Client: My target is a nucleotidyltransferase domain from Bacteroidales. The site is a mostly helical surface with a few loop residues, and the binder is an antibody Fv.

Target sequence: MNRKELVKRLKYMIKSVAPNSQTILYGSEARGEAKQNSDIDILILVDKDTVSPMEEDVITAPIYDLEIETGTIISPIVMTRKAWEAAKRKTVFYYNVMKDGVLL

Starting design: VH: QVQLVQSGAEVKKPGASVKVSCKASGYTSTDDLMHWVRQAPGQGLEWMGRIPFIVGTTKYAPRLQDRVTMTRDTSTSTVYMELSSLRSEDTAVYYCARDEPGRFSAKYWGQGTTVTVSS VL: DVVMTQSPLSLPVTLGQPASISCKSSQSLLDNDGDNYLNWFQQRPGQSPRRLIYEASNRSSGVPDRFSGSGSGTDFTLKISRVEAEDVGVYYCMQTLQAPLTFGQGTRLEIK

A model of the two together, with the target as the first chain:
């Protein structure tokens, strides 16, 4: 499975398990600089006030299964949209994702 | 090769429930969605809902969400659709349909299950 | 809900002649990944639906090359270059961009 197809399958899986979420690809994959062994970095924004560890696991457990199946490291971050918007103009992470991120 | 085999035809009275099964074989991935789609006699196709196999997070059509329940049994590769409070307008052929990996496209279809609701 | 409108609803065709079916959506089906979330299905009499086209223009494996899909955004077309007797049936478009997933009303193809 090539990396573009893997990203497409990842988008499909996240939308399947968390249909009200928004996923942003960032890092080297989003910049077109990824190598074969690079991580796939994703930010998953959920429309909830808070996300419990169990709710996060519903999203991330299938991602880790895909990681095992494909041998590609996938680094998910799950946040509420509210927390993400509160980080606007306050963190280097926010600026880097907004600069290079690709909405999936 | 992926194959979907559904349970047999059902005849029900109004107010009853029906539970239709769909067993998948030849399946090589765990992240695909199973859809349920029904077709009343002489009518078009109506999507009822979907269930991912891996975590069971359902999404139902709003018109049916109060009456439909979808579940899965990962050990037997089987999904179930249960429709309660049956009415005569629920008479239809019920299909399971499965995406191919990574695409919302309903590539594989079961043979259909006829459910007849009559008084 | 995304409304899918097919035309014509009834399509009588002479064997060997071309056929064309239109499908229009109430919202764009072109997503930010560059894909159109539009599929075409054929349902022969007494059979389950069969996927013909996915992502607007990609022919499914085992589907004859006389079938083609085109279009983007809100306007899509399924074409059969030369209709054969086995093509009799009902054709549906389906959008899969957002739930609830929705089908067109169907186009019944008949041989004159």
């Amino acid at each position: 499975m090539n990396r573009k197809e893997l990203v497409k399958r990842l988008k499909y899986m996240i939308k399947s398990v968390a249909p009200n979420s928004q996923t942003i690809l960032y890092g080297s994959e989003a910049r077109g600089e990824a190598k074969q062994n690079s991580d796939i970095d994703i930010l998953i924004l959920v429309d909830k006030d808070t996300v419990s560890p169990m709710e996060e696991d519903v999203i991330t457990a299938p991602i880790y299964d895909l990681e095992i199946e494909t041998g590609t490291i996938i680094s998910p971050i799950v946040m509420t949209r509210k927390a993400w918007e509160a980080a606007k103009r306050k963190t280097v992470f926010y600026y880097n994702v907004m600069k290079d991120g690709v909405l999936l | 090769q992926v194959q979907l085999v559904q349970s047999g035809a059902e005849v029900k009275k109004p107010g009853a429930s029906v539970k239709v099964s769909c067993k998948a074989s030849g399946y090589t991935s765990t992240d695909d969605l199973m859809h349920w789609v029904r077709q009343a006699p002489g009518q078009g196709l109506e999507w009822m809902g979907r269930i991912p196999f891996i975590v069971g997070t359902t999404k139902y059509a709003p018109r049916l969400q109060d009456r439909v329940t979808m579940t899965r049994d990962t050990s037997t590769s089987t999904v179930y659709m249960e429709l309660s409070s049956l009415r005569s307008e629920d008479t239809a052929v019920y299909y399971c349909a499965r995406d191919e990996p990574g695409r919302f496209s309903a590539k594989y279809w079961g043979q259909g299950t006829t459910v007849t609701v009559s008084s | 809900d995304v409304v899918m409108t097919q035309s014509p609803l009834s399509l009588p065709v002479t064997l060997g002649q071309p056929a064309s079916i239109s499908c229009k959506s109430s919202q764009s089906l072109l997503d930010n990944d560059g894909d159109n979330y539009l599929n075409w299905f054929q349902q022969r009499p007494g059979q389950s639906p069969r996927r013909l086209i996915y992502e607007a223009s990609n022919r499914s494996s085992g589907v004859p090359d006389r079938f083609s899909g085109s279009g983007s955004g809100t306007d899509f077309t399924l074409k059969i270059s030369r209709v054969e007797a086995e093509d009799v049936g009902v054709y549906y478009c389906m959008q899969t961009l957002q739930a609830p997933l929705t089908f067109g009303q169907g186009t019944r193809l008949e041989i004159k």

Consultant: All structures and outcomes here are computed, and none is measured. Numbering runs sequentially along each chain rather than following an antibody scheme. Binder residues are marked heavy or light, and the parent is the best design so far.

Client: What does round 1, heavy L33F/I54L/G102S, do?

Consultant: Heavy L33 rests against target Y12 and S16, with a backbone hydrogen bond to Y12. Heavy I54 meets target P62 and D65, and heavy G102 grazes target K8, R9 and Y12. Predicted affinity decreases sharply, and no reliable complex emerges. Crowding near Y12 is plausible, but no single mutation can be blamed.

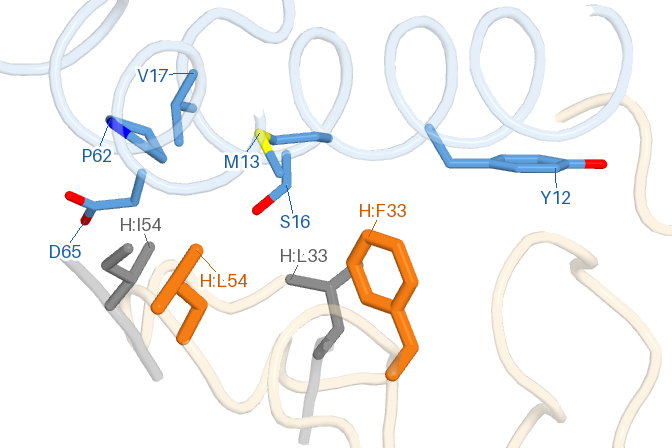
Heavy L33F/I54L, with old side chains in gray, new ones in orange, and target Y12, M13, S16, V17, P62 and D65 in blue. Dashes in these pictures mark polar contacts in a single prediction; the text counts only contacts that most of the models share.

Client: And round 2, heavy D32K/L33D?

Consultant: Heavy D32 only brushes target Y12, while heavy L33 lies against it. Predicted affinity decreases greatly, leaving the binding mode uncertain. A carboxylate may be costly to bury beside that ring, though the neighboring charge reversal could also matter.

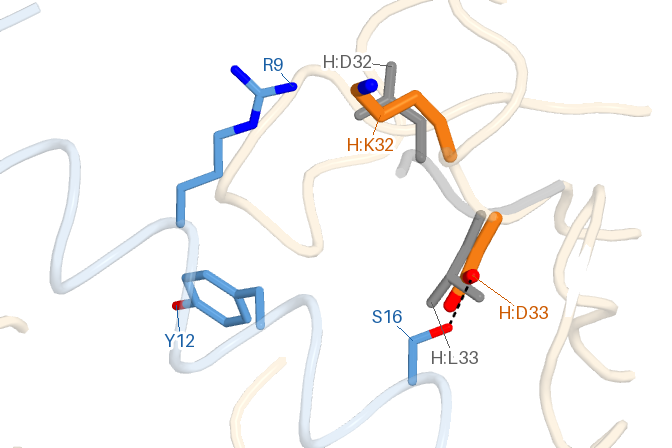
Heavy D32K/L33D beside target R9, Y12 and S16.

Client: Round 3 combines heavy S29Q/R103W with light D35Q. What happens?

Consultant: Heavy S29 hydrogen-bonds to target R9. Target K8 has the like-charged heavy R103 nearby and forms a salt bridge with light D35. There is a large decrease in predicted affinity, with no dependable pose. Losing the polar contacts may outweigh any relief from repulsion.

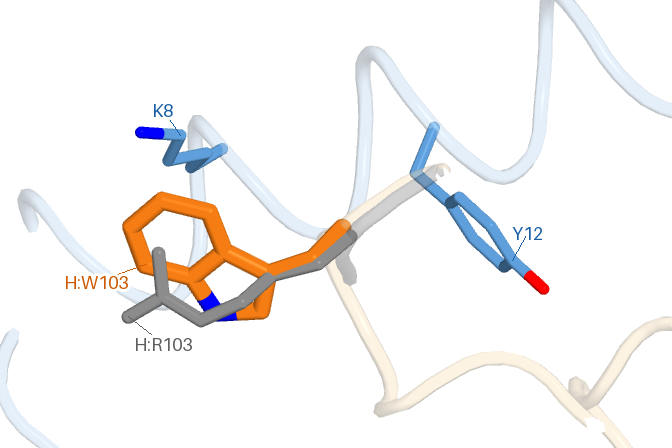
Heavy R103W near target K8 and Y12.

Client: What about heavy D31P in round 4?

Consultant: Heavy D31 forms a salt bridge with target R9 and touches M13. Predicted affinity decreases, and the new contacts are uncertain. Proline removes the charge and restricts the backbone, and either could be responsible.

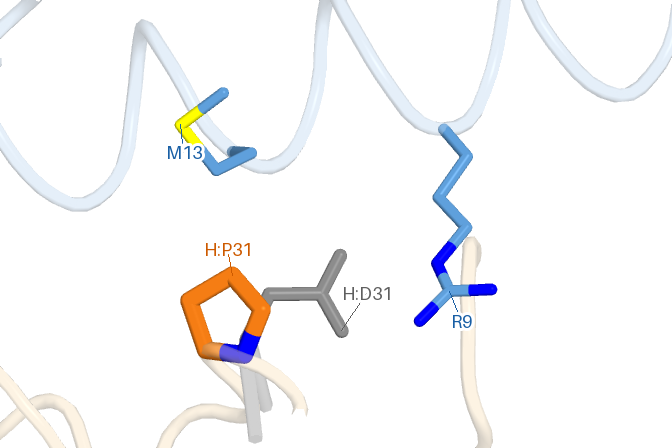
Heavy D31P laid onto the parent's pose, with target R9 and M13.

Client: How does round 5, heavy D31S/D32S/I54L, fare?

Consultant: The aspartates sit by target R9, Y12 and M13, and the isoleucine by P62 and D65. Predicted affinity decreases here too, without a trustworthy structure. Removing negative charge may weaken attraction to this basic helix, but the leucine's effect cannot be separated.

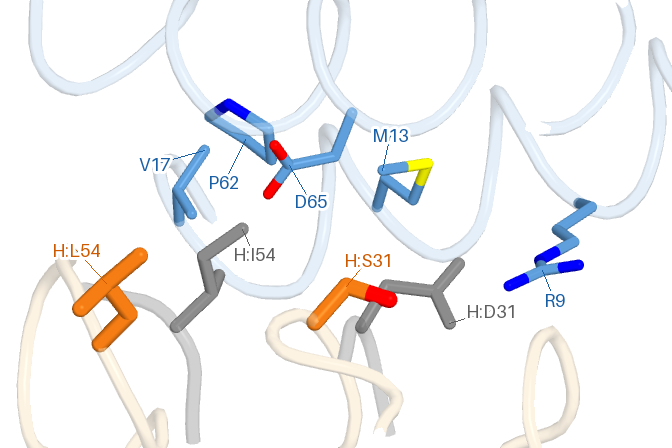
Heavy D31S/I54L with target R9, M13, V17, P62 and D65.

Client: And round 6, heavy D31F/R103Q with light D35Q?

Consultant: Heavy D31 pairs with target R9, and light D35 with target K8, close to heavy R103. Predicted affinity decreases steeply. The antibody cannot be placed reliably, so the loss of those charge pairs is only a possible cause.

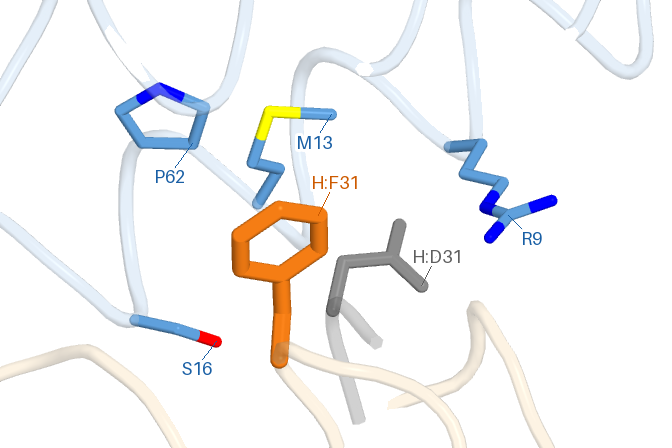
Heavy D31F among target R9, M13, S16 and P62.

Client: Round 7 is heavy G102A alone. What follows?

Consultant: This CDR-H3 glycine lightly touches target K8, R9 and Y12. Adding a methyl group brings a large decrease in predicted affinity and no convincing pose. The loop may need glycine's small size or its unusual backbone angles.

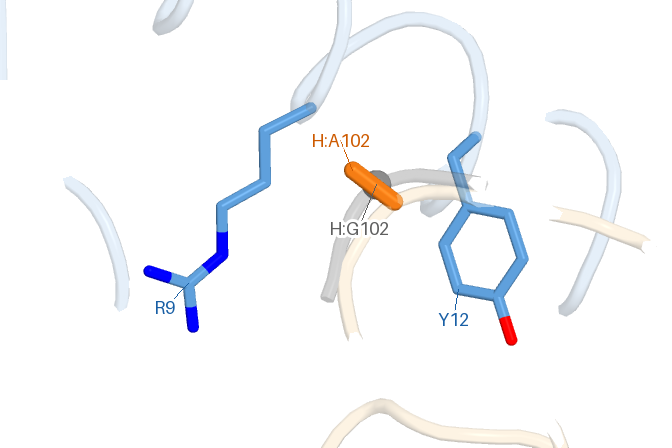
Heavy G102A next to target R9 and Y12.

Client: What of round 8, light N32V/D35Q/Y37E?

Consultant: Light N32 hydrogen-bonds to the backbone of target L103, light D35 pairs with target K8, and light Y37 skims target K11. Predicted affinity decreases strongly, and the geometry is unresolved. Valine's side chain cannot hydrogen-bond and glutamine has no charge, losses the new glutamate apparently does not repay.

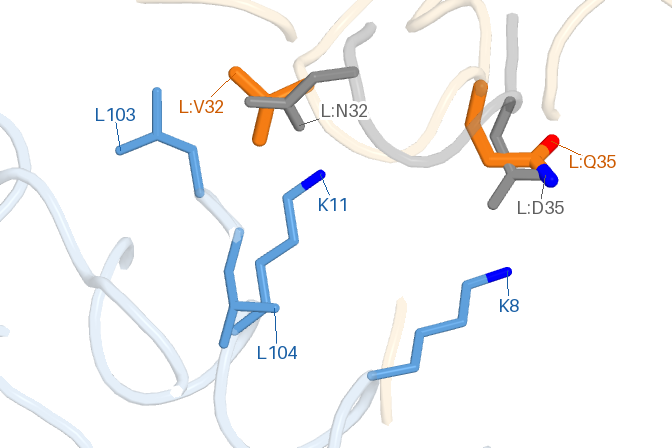
Light N32V/D35Q with target K8, K11, L103 and L104.

Client: And heavy L33A/I54S in round 9?

Consultant: The leucine contacts target Y12 and S16, and the isoleucine P62 and D65. Predicted affinity is about unchanged, so the parent stays. Alanine keeps the backbone hydrogen bond to Y12, while serine just grazes target V17 and P62. Heavy R50 gains a hydrogen bond to target K15's backbone, and heavy K59 reaches target P19 and N20, perhaps offsetting the lost packing.

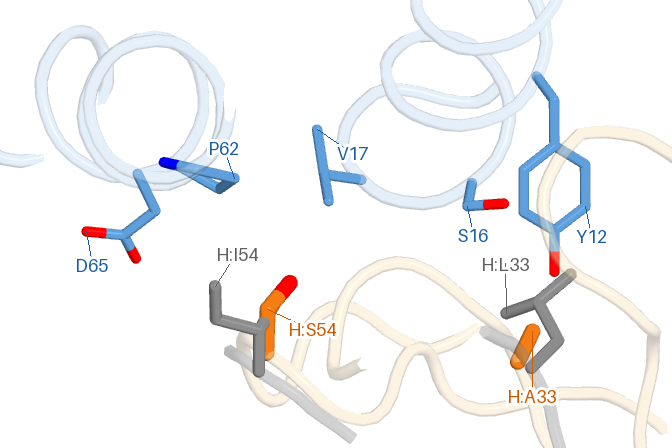
Heavy L33A/I54S with target Y12, S16, V17, P62 and D65.

Client: What does light D35Y do in round 10?

Consultant: It replaces the aspartate paired with target K8. Predicted affinity decreases sharply, with no credible pose. This isolated mutation, along with the rounds containing light D35Q, suggests that the negative charge matters here.

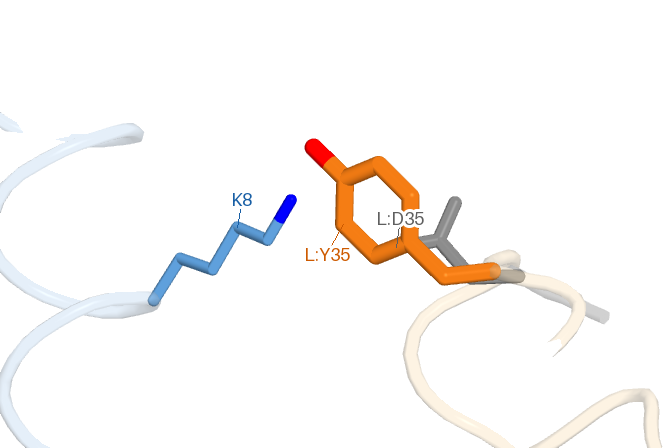
Light D35Y beside target K8.

Client: How about round 11, heavy D32T?

Consultant: Heavy D32 makes only marginal contact with target Y12. Predicted affinity increases, and this design becomes the parent. Threonine touches Y12 just as lightly, but heavy P101 now settles against target R9, and heavy R103 against target K8. The benefit may be indirect, through the seating of CDR-H3.

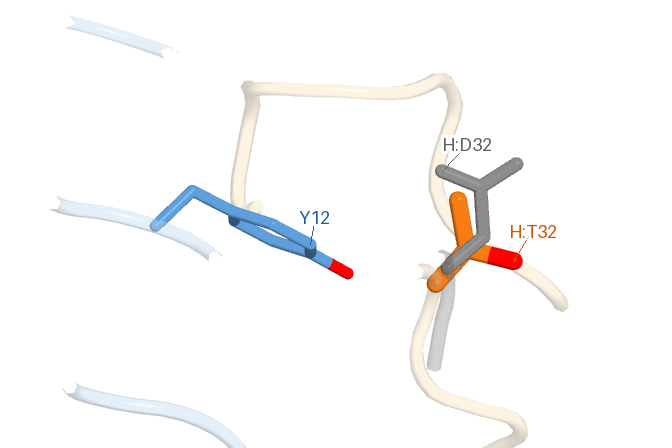
Heavy D32T near target Y12.

Client: Round 12 adds heavy G102A and light D31N to that parent. The result?

Consultant: The glycine skims target K8, R9 and Y12, and light D31 forms a salt bridge with target K11. Predicted affinity decreases. Alanine presses against K8 and R9, but the salt bridge disappears, as does packing by heavy P101, heavy R103 and light N32. The new contact seems to cost more than it adds, though both mutations may contribute.

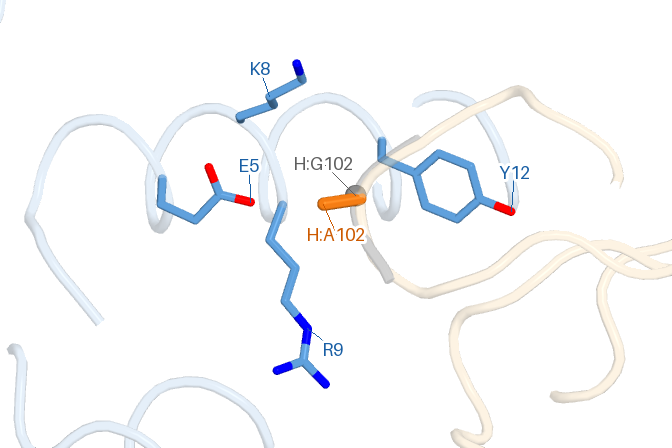
Heavy G102A with target E5, K8, R9 and Y12.

Client: And heavy G102R in round 13?

Consultant: That is the same glycine beside target K8, R9 and Y12. The decrease in predicted affinity is large, and no pose is reliable. Since even alanine is disfavored, limited room or backbone strain seems likely, perhaps compounded by positive charges repelling.

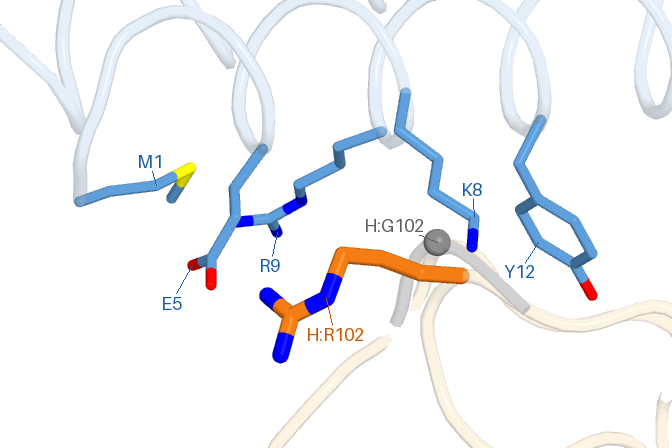
Heavy G102R among target M1, E5, K8, R9 and Y12.

Client: What happens with heavy R103Y in round 14?

Consultant: In this parent, heavy R103 forms a salt bridge with target E5 and leans on K8 despite their like charges. Predicted affinity holds about level, so arginine stays. Tyrosine keeps the K8 contact, and losing both an attraction and a repulsion may roughly cancel.

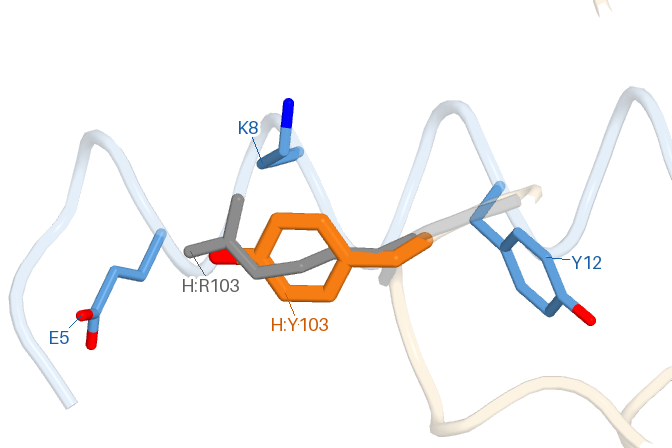
Heavy R103Y with target E5, K8 and Y12.

Client: And round 15, heavy P52F?

Consultant: This CDR-H2 proline scarcely reaches target S16. Predicted affinity increases, and the mutation is carried forward. Phenylalanine lies across target M13, S16 and V17, probably covering a largely nonpolar patch that proline leaves open.

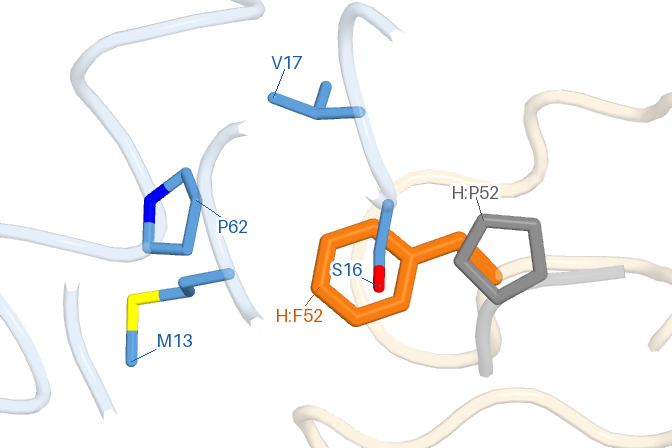
Heavy P52F with target M13, S16, V17 and P62.

Client: Round 16 is heavy M34T/T57V. How does it compare?

Consultant: Heavy M34 has no persistent target contact, and heavy T57 now only brushes target S16, V17 and V58. The pair increases predicted affinity and joins the parent. Valine nestles against V17, while heavy T34 stays off the target. Exchanging a hydroxyl for a methyl plausibly suits V17, but neither mutation is tested alone.

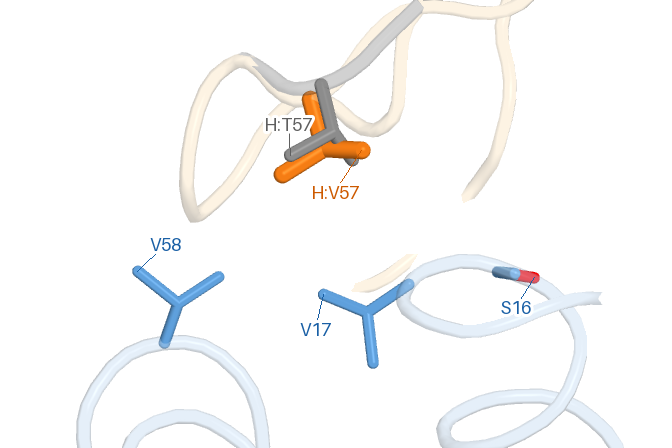
Heavy T57V near target S16, V17 and V58.

Client: What about round 17, heavy I54R with light L30V/L101Y?

Consultant: Heavy I54 rests on target P62 and D65, and neither light residue contacts the target steadily. Predicted affinity increases, giving a new parent. Arginine lies along D65 and forms a salt bridge with it. Heavy D31 loses its bridge to target R9 and now meets target P62 and the like-charged D65. The arginine's charge pairing is a likely contributor, although the light mutations, still without steady contact, could act indirectly.

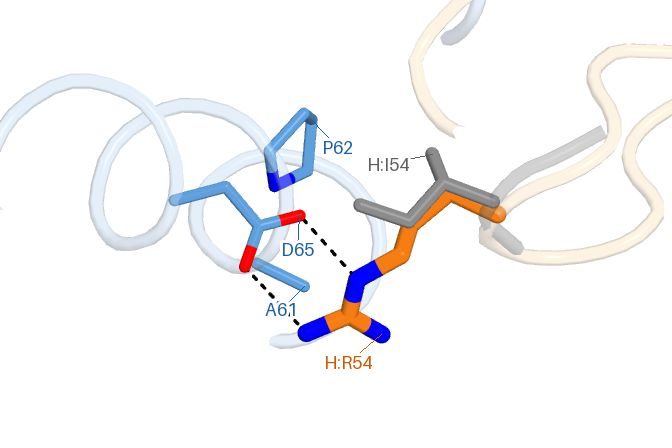
Heavy I54R beside target A61, P62 and D65.

Client: And heavy F104W in round 18?

Consultant: Heavy F104 sits against target Y12 and K15. Predicted affinity is essentially the same, so the parent is kept. Tryptophan retains those contacts, reaches target K11 and hydrogen-bonds to S16, while light Y37 gains a hydrogen bond to target K11. These added contacts do not explain the flat result.

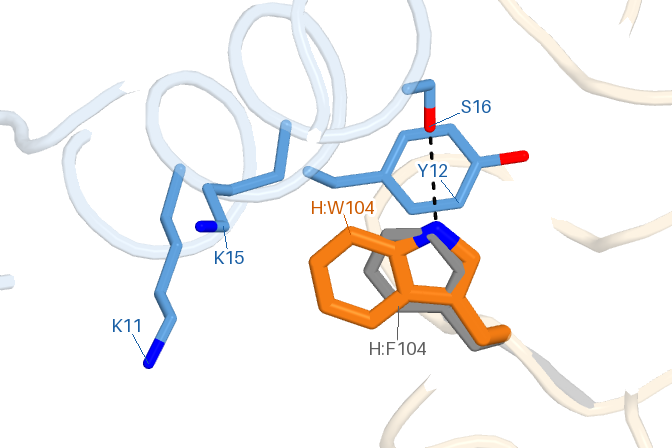
Heavy F104W with target K11, Y12, K15 and S16.

Client: Which design comes out best overall?

Consultant: The round 17 design, carrying heavy D32T/M34T/P52F/I54R/T57V and light L30V/L101Y. Its predicted affinity is far above that of the start, and its interface is modelled with confidence.

Final design: VH: QVQLVQSGAEVKKPGASVKVSCKASGYTSTDTLTHWVRQAPGQGLEWMGRIFFRVGVTKYAPRLQDRVTMTRDTSTSTVYMELSSLRSEDTAVYYCARDEPGRFSAKYWGQGTTVTVSS VL: DVVMTQSPLSLPVTLGQPASISCKSSQSLVDNDGDNYLNWFQQRPGQSPRRLIYEASNRSSGVPDRFSGSGSGTDFTLKISRVEAEDVGVYYCMQTLQAPYTFGQGTRLEIK

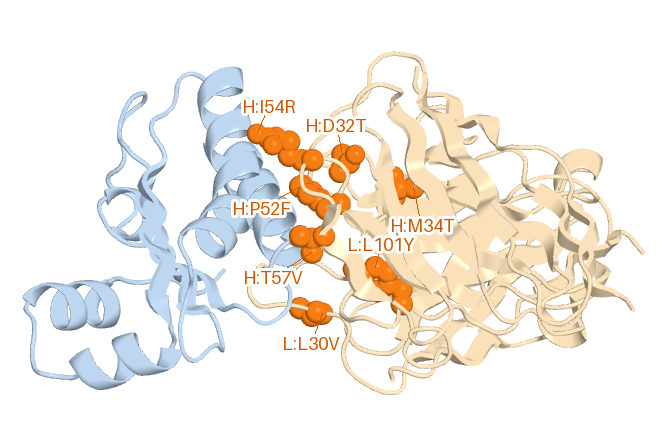
The whole final complex, with the target pale blue, the binder pale orange and side chains that differ from the start as orange spheres.

Client: So what does this target want from a binder?

Consultant: The predictions favor a nonpolar center with matched charges around it. Target Y12 is held by heavy L33 and F104, with a hydrogen bond from heavy D99. The patch at target M13, S16 and V17 favors an aromatic ring at heavy 52, with small nonpolar residues at heavy 55 and 57 meeting target V58 and V17.

On one flank, the favored design keeps acids facing lysines: light D31 and D33 for target K11, and light D35 and E55 for target K8. The evidence is clearest for light D35. On the other flank, arginine at heavy 54 complements target D65, though its contribution is not isolated. The predictions also prefer threonine to aspartate at heavy 32, and support keeping heavy D31 even though its salt bridge appears dispensable.

They argue against replacing heavy G102, removing the light-chain acids and, less certainly, putting a bulky or charged residue at heavy 33. Tyrosine at heavy 103 and tryptophan at heavy 104 are tolerated without predicted gain, so extra contact alone is no reason to keep a mutation.